Serial Mutation of an Antibody Fv Directed at a Chorismate Mutase

The target was a chorismate mutase from Eubacteriaceae, a member of the enzyme family that converts chorismate to prephenate; the sequence used may be one domain of the protein. The starting binder was an antibody Fv, made up of a heavy and a light variable domain. Binder residues carry the prefix H: or L: for their chain, target residues carry none, and numbering runs sequentially along each chain.

Target sequence: MSELDLSEIREEIDRIDRQMIALFQKRLDCVCDVARYKHANGLPIFDETREKAVIAKRQAQVEPEIKAAVGQFMQAVMDTCKLVEADVIDQLEKFH

Starting design: VH: QVQLQQSGPELVKPGASVKMSCKASGYNLAVFLQGWVKQRTGQGLEWIGEIRAFTGNKYYNEKFKDKATLTADKSSNTAYMQLSSLTSEDSAVYFCARGGGTRYHGFDYWGQGTTVTVSS VL: DIELTQSPASLSASVGETVTITCRASGNINGHLAWYQQKQGKSPQLLVYKASSLADGVPSRFSGSGSGTQYSLKINSLQPEDFGSYYCQHHDFFNPPTFGGGTKLEIK

Predicted complex (target, then binder):
């Protein structure tokens, strides 16, 4: 019977986190594009209906036991990305 | 009015490095993907990599990961590519190009190209 | 990595003919395919994005189609200014973008 090894577990988490960060960087590429679209079309950053749909769609991928956690995760991701959208729009408004 | 103006031709010796520029006008370079493409004489197009300066995200073709370095200066609206350890295989025209629309729109505006000639 | 195979590698056709160039992907790219035209000594120009959407200013005689792994560029009623090289490129989200090998179109 092998014993749990915290350093081995943390190494696996580190590998997972590297992949998560790579995907988040790609998500931020999309966020920049969304911000350019919203700026060009005079649209607000916040879209409650869209955000609820995104959360519901991601929660449908998982079992009931972790739906709440997935919802919180996706909300935190979207909240962070909205800050990036605002910053992109601010830079677009300052560019001549 | 979107334009990408690339730096002039380079004649360099094997083993040297070269840094070329791509100055954007008519748009904010930092918030678009900026790509780089290689074309050897009489040959096809190869994607080298791309950068989004606003986020600092960089993506490289594995073939060029140890050859090319992509940077950008947001204040001058200019993207750069440095090629290191030059060999005759690096003699080519190098284009910069803007990722259009969303990320799936391909490259909608291209610079005129920078010719690099590596000769001993 | 996704490999794109273009065919034919070269093609001769007369003004007024209709030609089709194909691009086969080694894996599903979900319509994330662009077509470029490059005239000799010039930079490439975007013709088609997302498989079938024409870029601004591109004549309607150009059309793109396809899905999954099979894509085509069609040029109806070929004009003298259409000669040059044509490249497909994919921009799939999880794969590095790659170009097809190109198709040289010559006017008879």
């Amino acid at each position: 019977m092998s014993e749990l090894d915290l350093s081995e577990i943390r190494e696996e988490i580190d590998r997972i986190d590297r992949q998560m960060i790579a995907l988040f960087q790609k998500r931020l590429d999309c966020v920049c594009d969304v911000a350019r679209y919203k700026h060009a079309n005079g649209l607000p950053i916040f879209d409650e209906t869209r955000e609820k749909a995104v959360i519901a769609k991601r929660q449908a991928q998982v079992e009931p036991e972790i739906k709440a956690a997935v919802g919180q995760f996706m909300q935190a991701v979207m909240d962070t990305c909205k800050l990036v959208e605002a910053d992109v729009i601010d830079q677009l408004e300052k560019f001549h | 009015q979107v334009q990408l103006q690339q730096s002039g031709p380079e004649l360099v010796k094997p083993g040297a490095s070269v840094k070329m520029s791509c100055k954007a006008s008519g748009y904010n370079l930092a918030v678009f993907l900026q790509g780089w493409v290689k074309q050897r004489t009489g040959q096809g197009l190869e994607w080298i990599g791309e950068i989004r300066a606003f986020t600092g995200n960089k993506y490289y073709n594995e073939k060029f990961k140890d050859k090319a370095t992509l940077t950008a200066d947001k204040s001058s609206n200019t993207a750069y590519m440095q090629l290191s350890s030059l060999t005759s295989e690096d003699s080519a025209v190098y284009f910069c190009a803007r990722g259009g629309g969303t990320r799936y729109h391909g490259f909608d505006y291209w610079g005129q190209g920078t010719t690099v000639t590596v000769s001993s | 990595d996704i490999e794109l195979t273009q065919s034919p590698a070269s093609l001769s056709a007369s003004v007024g003919e209709t030609v089709t160039i194909t691009c086969r992907a080694s894996g599903n790219i979900n319509g994330h395919l662009a077509w470029y035209q490059q005239k000799q000594g010039k930079s490439p120009q975007l013709l088609v994005y997302k498989a079938s959407s024409l870029a601004d200013g591109v004549p309607s005689r150009f059309s793109g189609s396809g899905s999954g792994t099979q894509y085509s560029l069609k040029i109806n009623s070929l004009q003298p200014e259409d000669f040059g090289s044509y490249y497909c490129q994919h921009h799939d989200f999880f794969n590095p973008p790659t170009f097809g090998g190109g198709t040289k179109l010559e006017i008879k």

The starting design sat mainly on helical parts of the target, with the loop residue F95 at one edge. The heavy chain did most of the work. In CDR-H1, H:N28 packed against F95, H:V31 against R36, V88 and L92, and H:F32 against R36. In CDR-H2, H:R52 formed salt bridges with D29 and D33 although the like-charged R36 lay close by, H:F54 covered D87, V88 and Q91, and H:N57 and H:Y59 hydrogen-bonded around Q25 and D29. CDR-H3 added a backbone hydrogen bond from H:G101 to R36 and a salt bridge from H:R103 to D29. From CDR-L3, L:F93 and L:F94 reached K26, C30 and L23. Structures and binding outcomes alike were computed, not measured, and are best read as reasonable guesses.

The first trial combined H:F32L in CDR-H1 with H:N57L in CDR-H2. H:F32 had packed on R36, while the side chain of H:N57 had hydrogen-bonded to Q25, to its backbone and to D29. Once both mutations were introduced, the predicted interaction between this binder and the target weakened severely, so the starting design remained the best design so far. The variant's pose was too uncertain to yield contacts. A plausible reason is that leucine at H:57 cannot form the hydrogen bonds that asparagine supplied, though the trial did not separate the two mutations.

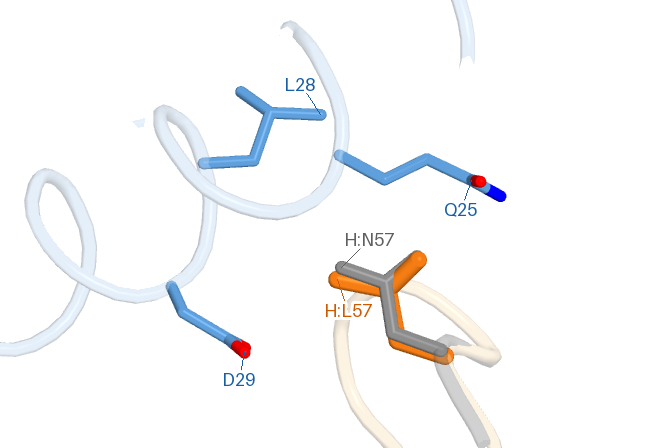
Close-up of H:N57L near target residues Q25, L28 and D29, with the old side chain in gray, the new one in orange and the target's residues in blue. Throughout, dashed lines are the polar contacts of just the one model drawn; the text follows the consensus of the predictions, so the two can differ.

The second trial changed two CDR-H3 residues, H:G101P and H:R103S. The backbone of H:G101 had hydrogen-bonded to R36, and H:R103 had formed a salt bridge with D29. The pair was expected to weaken binding by a wide margin, and neither mutation was kept. No reliable contacts could be read for the new residues. Serine carries no charge to pair with D29, and proline stiffens the backbone; either change may have contributed, and the trial could not say which mattered more.

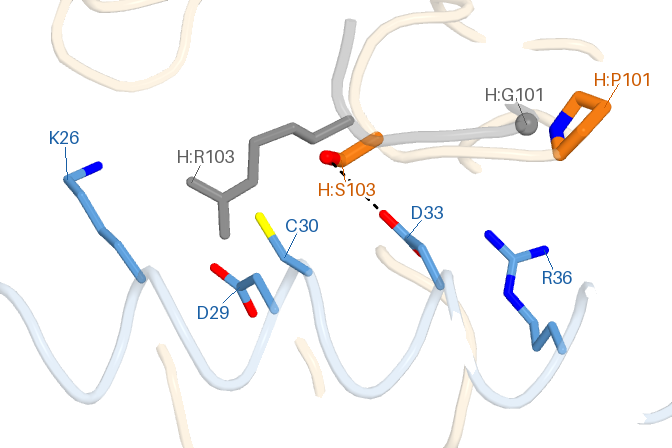
Close-up of H:G101P and H:R103S near target residues K26, D29, C30, D33 and R36.

The third trial returned to two of these positions with H:N57K and H:G101I. The starting residues were again in place, H:N57 bonded to Q25 and D29 and H:G101 bonded through its backbone to R36. After these mutations, the binder was predicted to show a large loss in affinity relative to the best design so far, which stayed unchanged. The placement was again too unsure for its contacts to be trusted. Lysine could in principle pair with D29, so charge alone does not explain the result; the bulk of isoleucine in place of glycine is one possible cause.

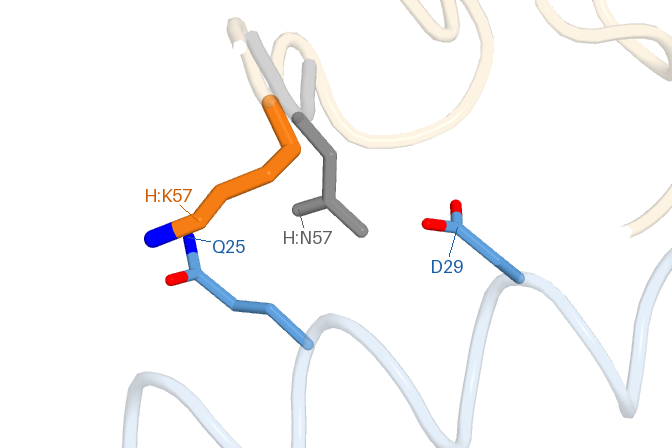
Close-up of H:N57K near target residues Q25 and D29, with the variant laid onto the earlier design's pose.

The fourth trial made a single mutation in CDR-L3, L:F93V. L:F93 had hydrogen-bonded to K26 through its backbone and packed its ring on K26 and C30. Once L:F93V was introduced, the predicted interaction between this binder and the target strengthened clearly, and the variant became the best design so far. L:V93 kept the backbone hydrogen bond and the packing on K26 but gave up C30. The smaller side chain was perhaps easier to accommodate here, although the contacts themselves show no gain.

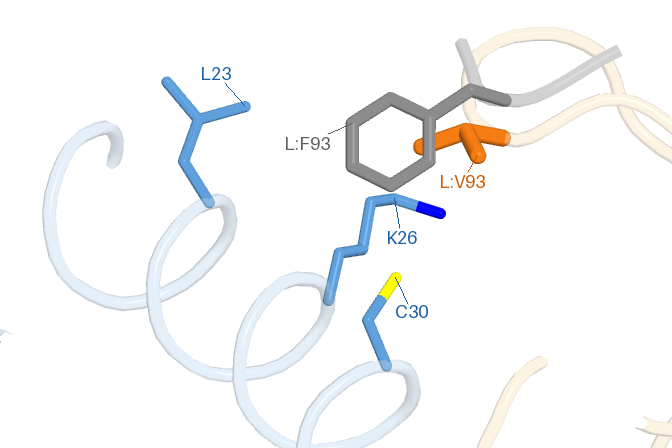
Close-up of L:F93V near target residues L23, K26 and C30.

The fifth trial tested H:T55N in CDR-H2, where H:T55 had made only a slight contact with C32. The mutation was expected to weaken binding, by a clear but not extreme margin, and it was not carried forward. The new residue could not be placed with confidence. Asparagine is more polar than threonine and lacks its methyl group, which may suit a spot near C32 less well.

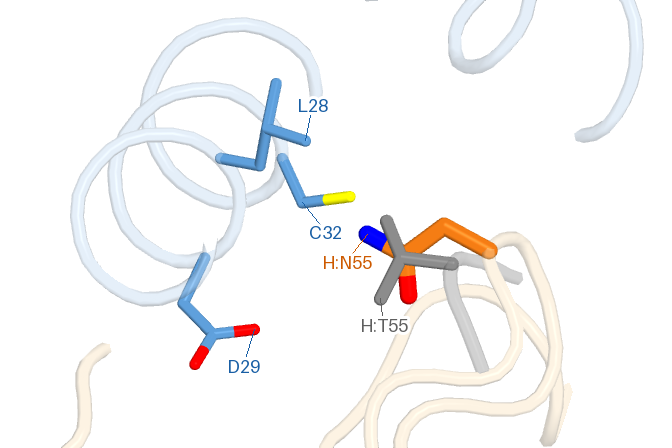
Close-up of H:T55N near target residues L28, D29 and C32.

The sixth trial joined H:N28P in CDR-H1 with H:F54L in CDR-H2. H:N28 had packed on F95, and H:F54 had lain against D87, V88 and Q91. After these mutations, the binder was predicted to show a clear gain in affinity over the best design so far, and it took that place. H:P28 now touched L92 as well as F95, H:L54 held all three of its predecessor's contacts, and H:V31 reached Q91, while the framework residue H:N77 let go of F95. Proline's less polar side chain probably suited the greasy pair L92 and F95, but the gain belongs to the two mutations together.

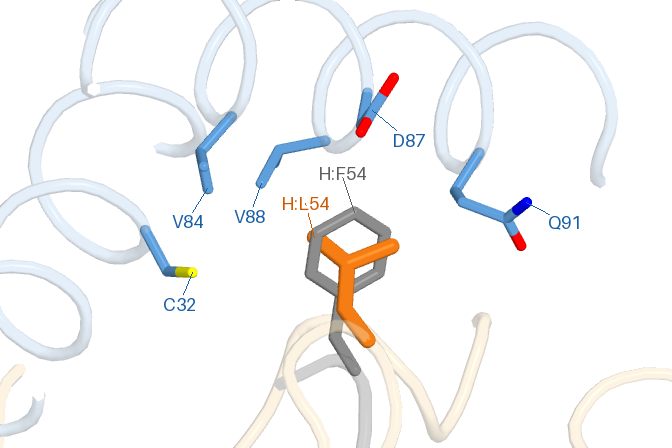
Close-up of H:F54L near target residues C32, V84, D87, V88 and Q91.

The seventh trial paired H:F32V with H:R103H. H:F32 packed on R36, and H:R103 held its salt bridge with D29. Once both mutations were introduced, the predicted interaction between this binder and the target persisted essentially unaltered, and the best design so far was retained. H:V32 still packed on R36, and H:H103 exchanged the salt bridge for a backbone hydrogen bond to D33. That new bond may have offset the lost charge pairing.

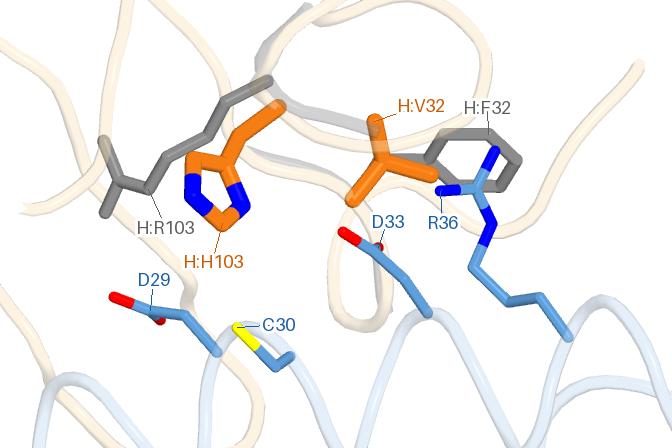
Close-up of H:R103H and H:F32V near target residues D29, C30, D33 and R36.

The eighth trial altered one hydroxyl group on each chain, removing it with H:Y27F and adding it with L:F94Y. H:Y27 had only grazed F95, and L:F94 had packed on K26. The pair was expected to leave binding about as it was, and the best design so far stood. H:F27 still grazed F95, and L:Y94 made only light contact with L23 and K26. Both swaps preserved an aromatic ring, which probably explains the small effect.

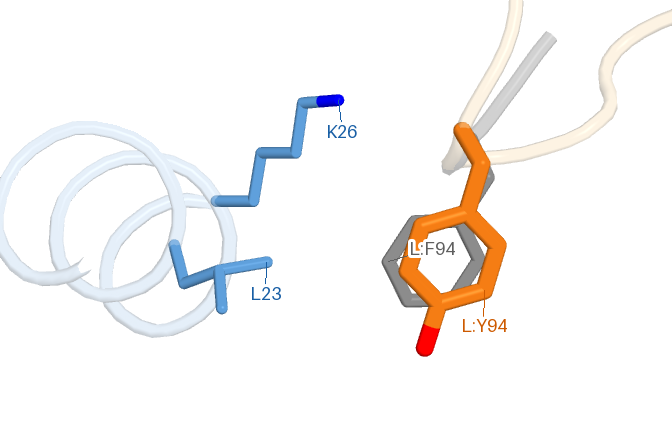
Close-up of L:F94Y near target residues L23 and K26.

The ninth trial placed a charge in CDR-H2 with H:L54R. H:L54 had packed on D87, V88 and Q91. After H:L54R, the binder was predicted to show a large loss in affinity relative to the best design so far, and the mutation was dropped. H:R54 did form a salt bridge with D87, but its packing on V88 and Q91 disappeared, and H:V31 no longer packed on R36. The new charge pairing apparently did not repay the lost nonpolar contact.

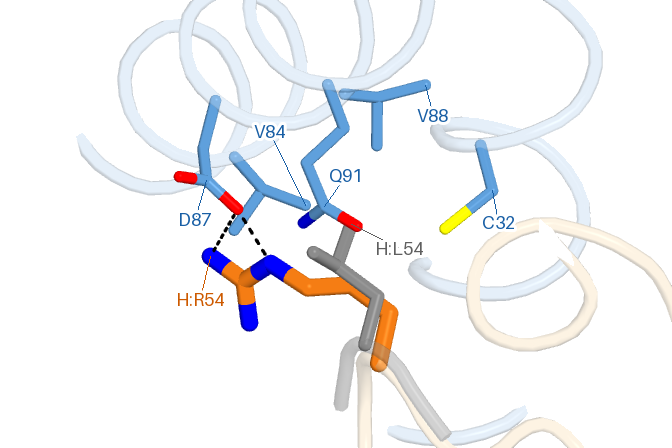
Close-up of H:L54R near target residues C32, V84, D87, V88 and Q91.

The tenth trial combined H:R52K with H:Y59N, both in CDR-H2. H:R52 had bridged D29 and D33, hydrogen-bonded to the backbone of D29 and packed on C32, while H:Y59 had hydrogen-bonded to D29 and packed on D29 and K26. Once both mutations were introduced, the predicted interaction between this binder and the target weakened clearly, and neither was retained. H:K52 kept only its contacts with D29, and H:N59 had no steady contact. H:N57 lost its bonds to D29 and the Q25 backbone, and new CDR-H3 contacts with D29 and D33 did not make up the difference. Asparagine lacks the aromatic ring of tyrosine, a likely part of the loss, though the two mutations were not tested apart.

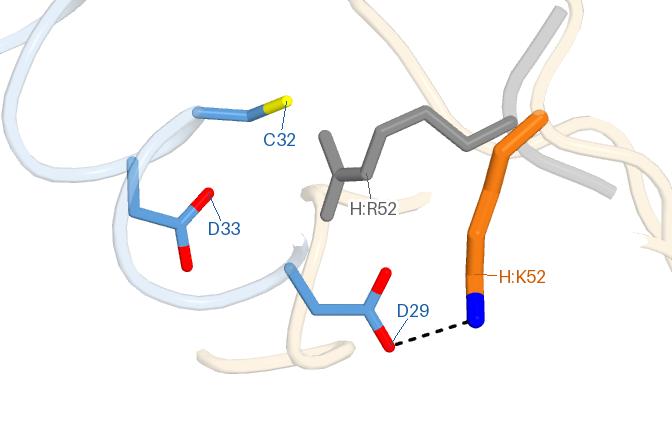
Close-up of H:R52K near target residues D29, C32 and D33.

The eleventh trial made three mutations, H:F32Y and H:L33K in CDR-H1 and H:R52L in CDR-H2. H:F32 packed on R36, H:L33 brushed D29, and H:R52 held its salt bridges with D29 and D33 close to the like-charged R36. The set was expected to improve binding clearly, and it became the best design so far. H:Y32 stayed on R36, H:K33 formed a salt bridge with D29, and H:L52 packed on D29 and C32. The backbone of H:V31 also gained a hydrogen bond to R36. The positive charge facing D29 had in effect moved from H:52 to H:33, which may have left H:52 free for nonpolar packing; the share of each mutation is unknown.

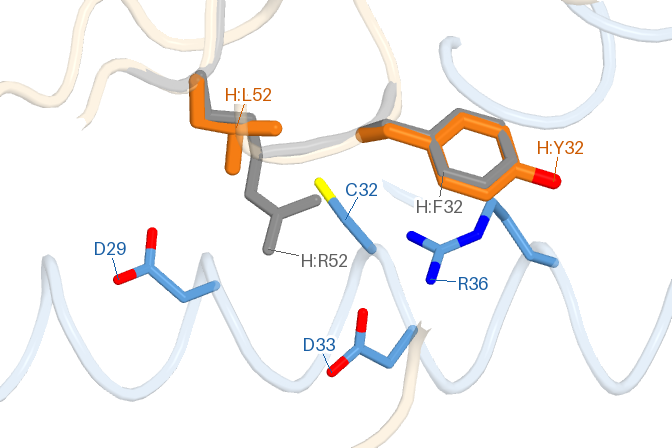
Close-up of H:R52L and H:F32Y near target residues D29, C32, D33 and R36.

The twelfth trial introduced H:P28D, H:Y59I and H:T102K. H:P28 had packed on L92 and F95, H:Y59 had hydrogen-bonded to D29 and packed on it and on K26, and H:T102 had packed on D33. After these mutations, the binder was predicted to show a large loss in affinity relative to the best design so far, which was left as it stood. The model settled on no dependable arrangement for the new residues. A charged aspartate beside L92 and F95 is a plausible fault, but the three mutations cannot be disentangled.

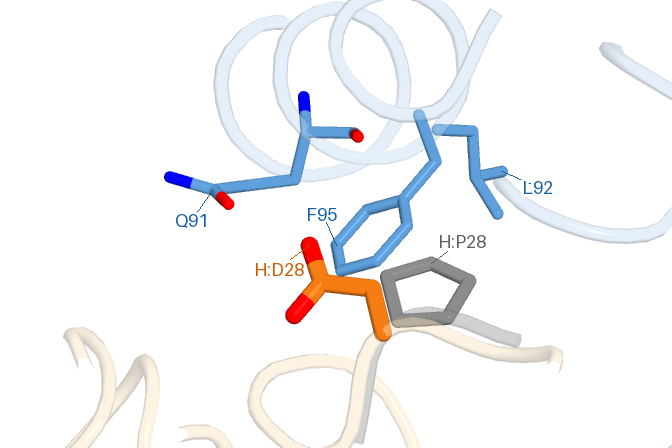
Close-up of H:P28D near target residues Q91, L92 and F95.

The thirteenth trial paired H:T55V in CDR-H2 with H:Y104G in CDR-H3. H:T55 had lightly touched L28, C32 and V84, and H:Y104 had no steady contact with the target. Once both mutations were introduced, the predicted interaction between this binder and the target strengthened clearly, giving a new best design so far. H:V55 packed firmly on L28 and V84, H:G104 remained out of contact, and H:T102 gained packing on C30 and a backbone hydrogen bond to D33. H:Y59 gave up its packing on K26. Valine's nonpolar side chain matches L28 and V84, a likely source of some of the gain.

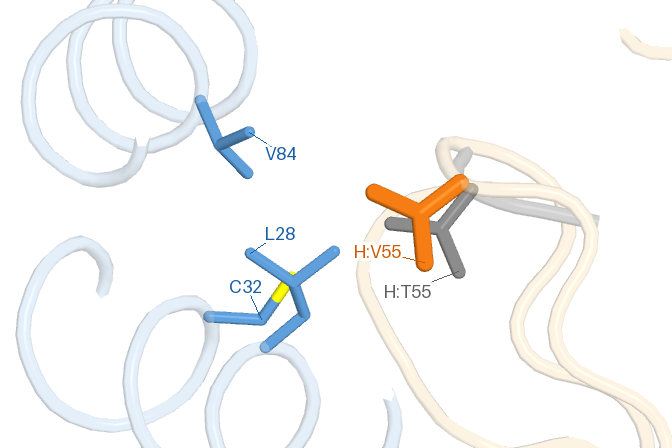
Close-up of H:T55V near target residues L28, C32 and V84.

The fourteenth trial changed two CDR-L1 residues, L:N30D and L:H32K, neither of which had steadily touched the target. The pair was expected to leave binding about as it was, and the best design so far did not change. Both new residues also stayed clear of the target, which fits the flat result, while H:T102 shifted its packing from C30 to D29.

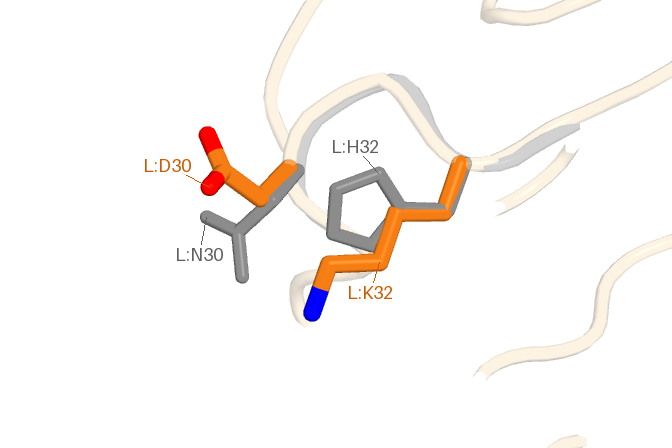
Close-up of L:N30D and L:H32K, with no target residue close enough to be drawn.

The fifteenth trial tested H:V55G alone, removing the side chain that had packed on L28 and V84. After H:V55G, the binder was predicted to show a large loss in affinity relative to the best design so far, and valine was kept. H:G55 had no steady contact, and H:L54 lost its packing on D87; a new backbone hydrogen bond from H:G100 to R36 did not compensate. Glycine has no side chain with which to fill the space beside L28 and V84, the probable reason for the loss.

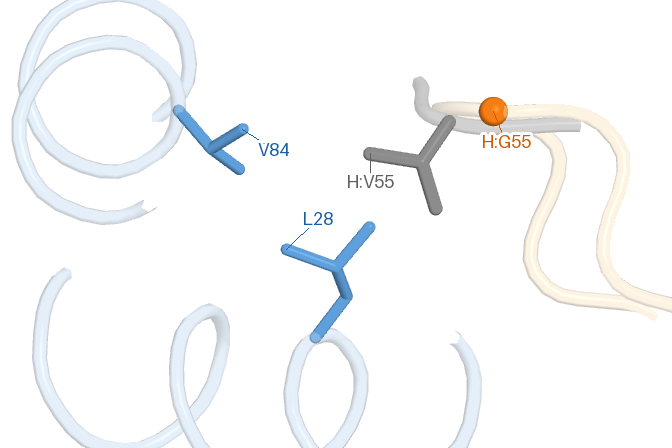
Close-up of H:V55G near target residues L28 and V84.

The sixteenth trial made H:G99A in CDR-H3, at a residue without steady target contact. Once H:G99A was introduced, the predicted interaction between this binder and the target persisted with little change, and the mutation was not adopted. H:A99 also stayed out of contact, and H:T102 added packing on D29. One extra methyl group away from the interface would be expected to matter little.

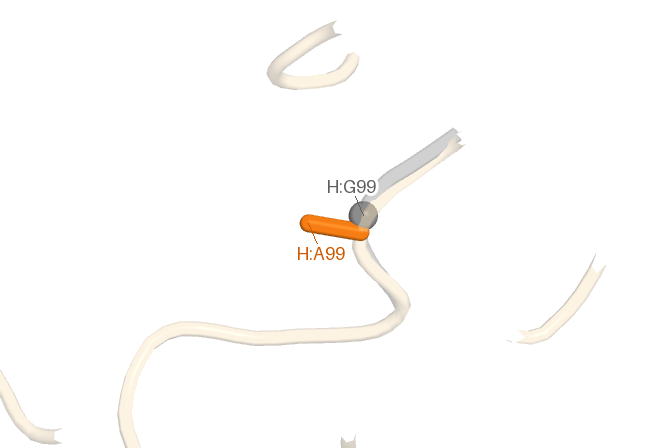
Close-up of H:G99A, with no target residue close enough to be drawn.

The seventeenth trial grouped H:Q34M, H:G100A and L:N95E. H:Q34 and L:N95 had no steady target contact, and H:G100 only skimmed R36. The set was expected to leave binding about as it was, and the best design so far was kept. The new residues behaved like the old ones, although H:T102 lost its packing on C30 and L:F94 its packing on L23. Those losses had no clear predicted cost, and the contacts do not show why.

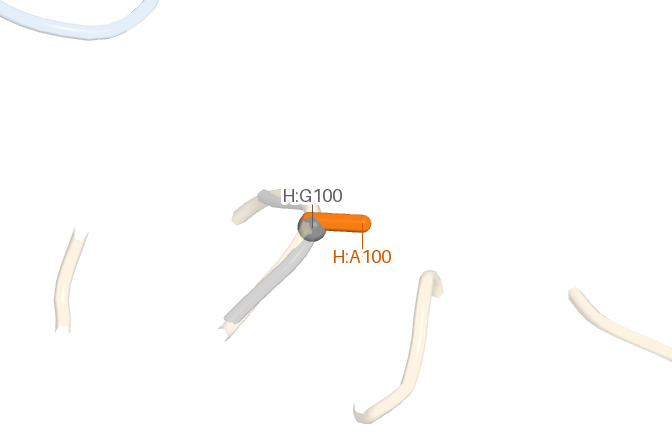
Close-up of H:G100A, with no target residue close enough to be drawn.

The eighteenth trial combined H:L52P in CDR-H2 with H:G100S in CDR-H3. H:L52 had packed on D29 and C32, and H:G100 had skimmed R36. After these mutations, the binder was predicted to show a large loss in affinity relative to the best design so far, and neither was accepted. H:P52 packed on Q25 instead, H:S100 lightly touched D33 and R36, and H:V31 and H:L54 lost packing on Q91, L92 and D87. H:E50 also came close to the like-charged D29. Proline's rigidity may have disturbed CDR-H2, though H:G100S cannot be excluded as a contributor.

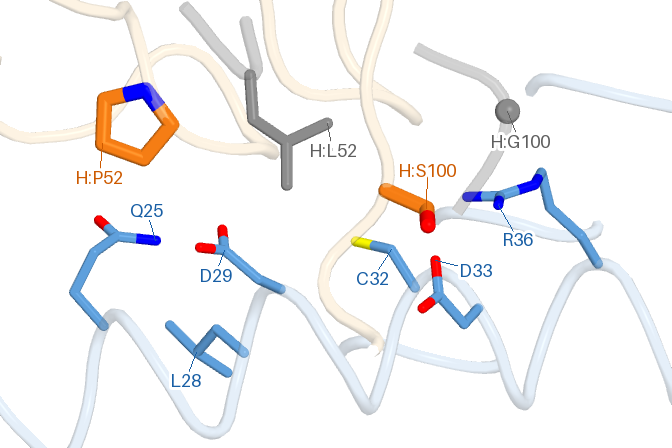
Close-up of H:L52P and H:G100S near target residues Q25, L28, D29, C32, D33 and R36.

The overall best was therefore the design from the thirteenth trial, predicted to bind far better than the starting design and placed with confidence by the model. It carried H:N28P, H:F32Y, H:L33K, H:R52L, H:F54L, H:T55V, H:Y104G and L:F93V.

Final design: VH: QVQLQQSGPELVKPGASVKMSCKASGYPLAVYKQGWVKQRTGQGLEWIGEILALVGNKYYNEKFKDKATLTADKSSNTAYMQLSSLTSEDSAVYFCARGGGTRGHGFDYWGQGTTVTVSS VL: DIELTQSPASLSASVGETVTITCRASGNINGHLAWYQQKQGKSPQLLVYKASSLADGVPSRFSGSGSGTQYSLKINSLQPEDFGSYYCQHHDVFNPPTFGGGTKLEIK

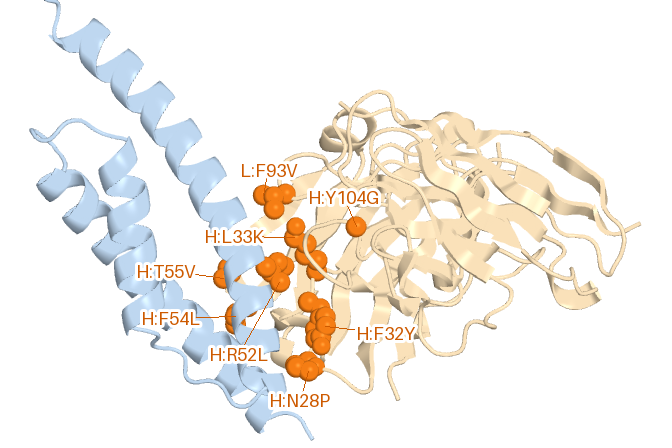
The whole final complex, with the target in pale blue, the binder in pale orange and the side chains that differ from the start as orange spheres.

Taken together, the predictions favored a binder that lays nonpolar CDR-H2 side chains along the target's helices and reserves polar groups for its charged residues. The firmest lesson concerned H:55, where valine against L28 and V84 was favored and glycine, tested alone, was heavily penalized; asparagine in place of the original threonine also did worse. At H:54, leucine suited V88 and Q91, and arginine was strongly disfavored despite its salt bridge with D87. At H:52, leucine against C32 worked alongside H:K33, which supplied the positive charge for D29, but that exchange was only tested as a set.

H:N57 was best left as asparagine for its hydrogen bonds to Q25 and D29, and H:Y59 as tyrosine for its contact with D29, although every replacement at either position was accompanied by other mutations. With the same caution, H:28 favored proline over aspartate beside L92 and F95. H:32 tolerated valine or tyrosine against R36, and L:93 favored valine over phenylalanine on K26. In CDR-H3, proline or isoleucine at H:101 appeared only in variants that fared far worse, so glycine is the safer choice there. The salt bridge from H:R103 seemed dispensable when histidine replaced it. Mutations at residues away from the target, such as those in CDR-L1, offered little, and the predictions advised against placing charge, excess polarity or an empty space where the target presents L28, V84 and V88.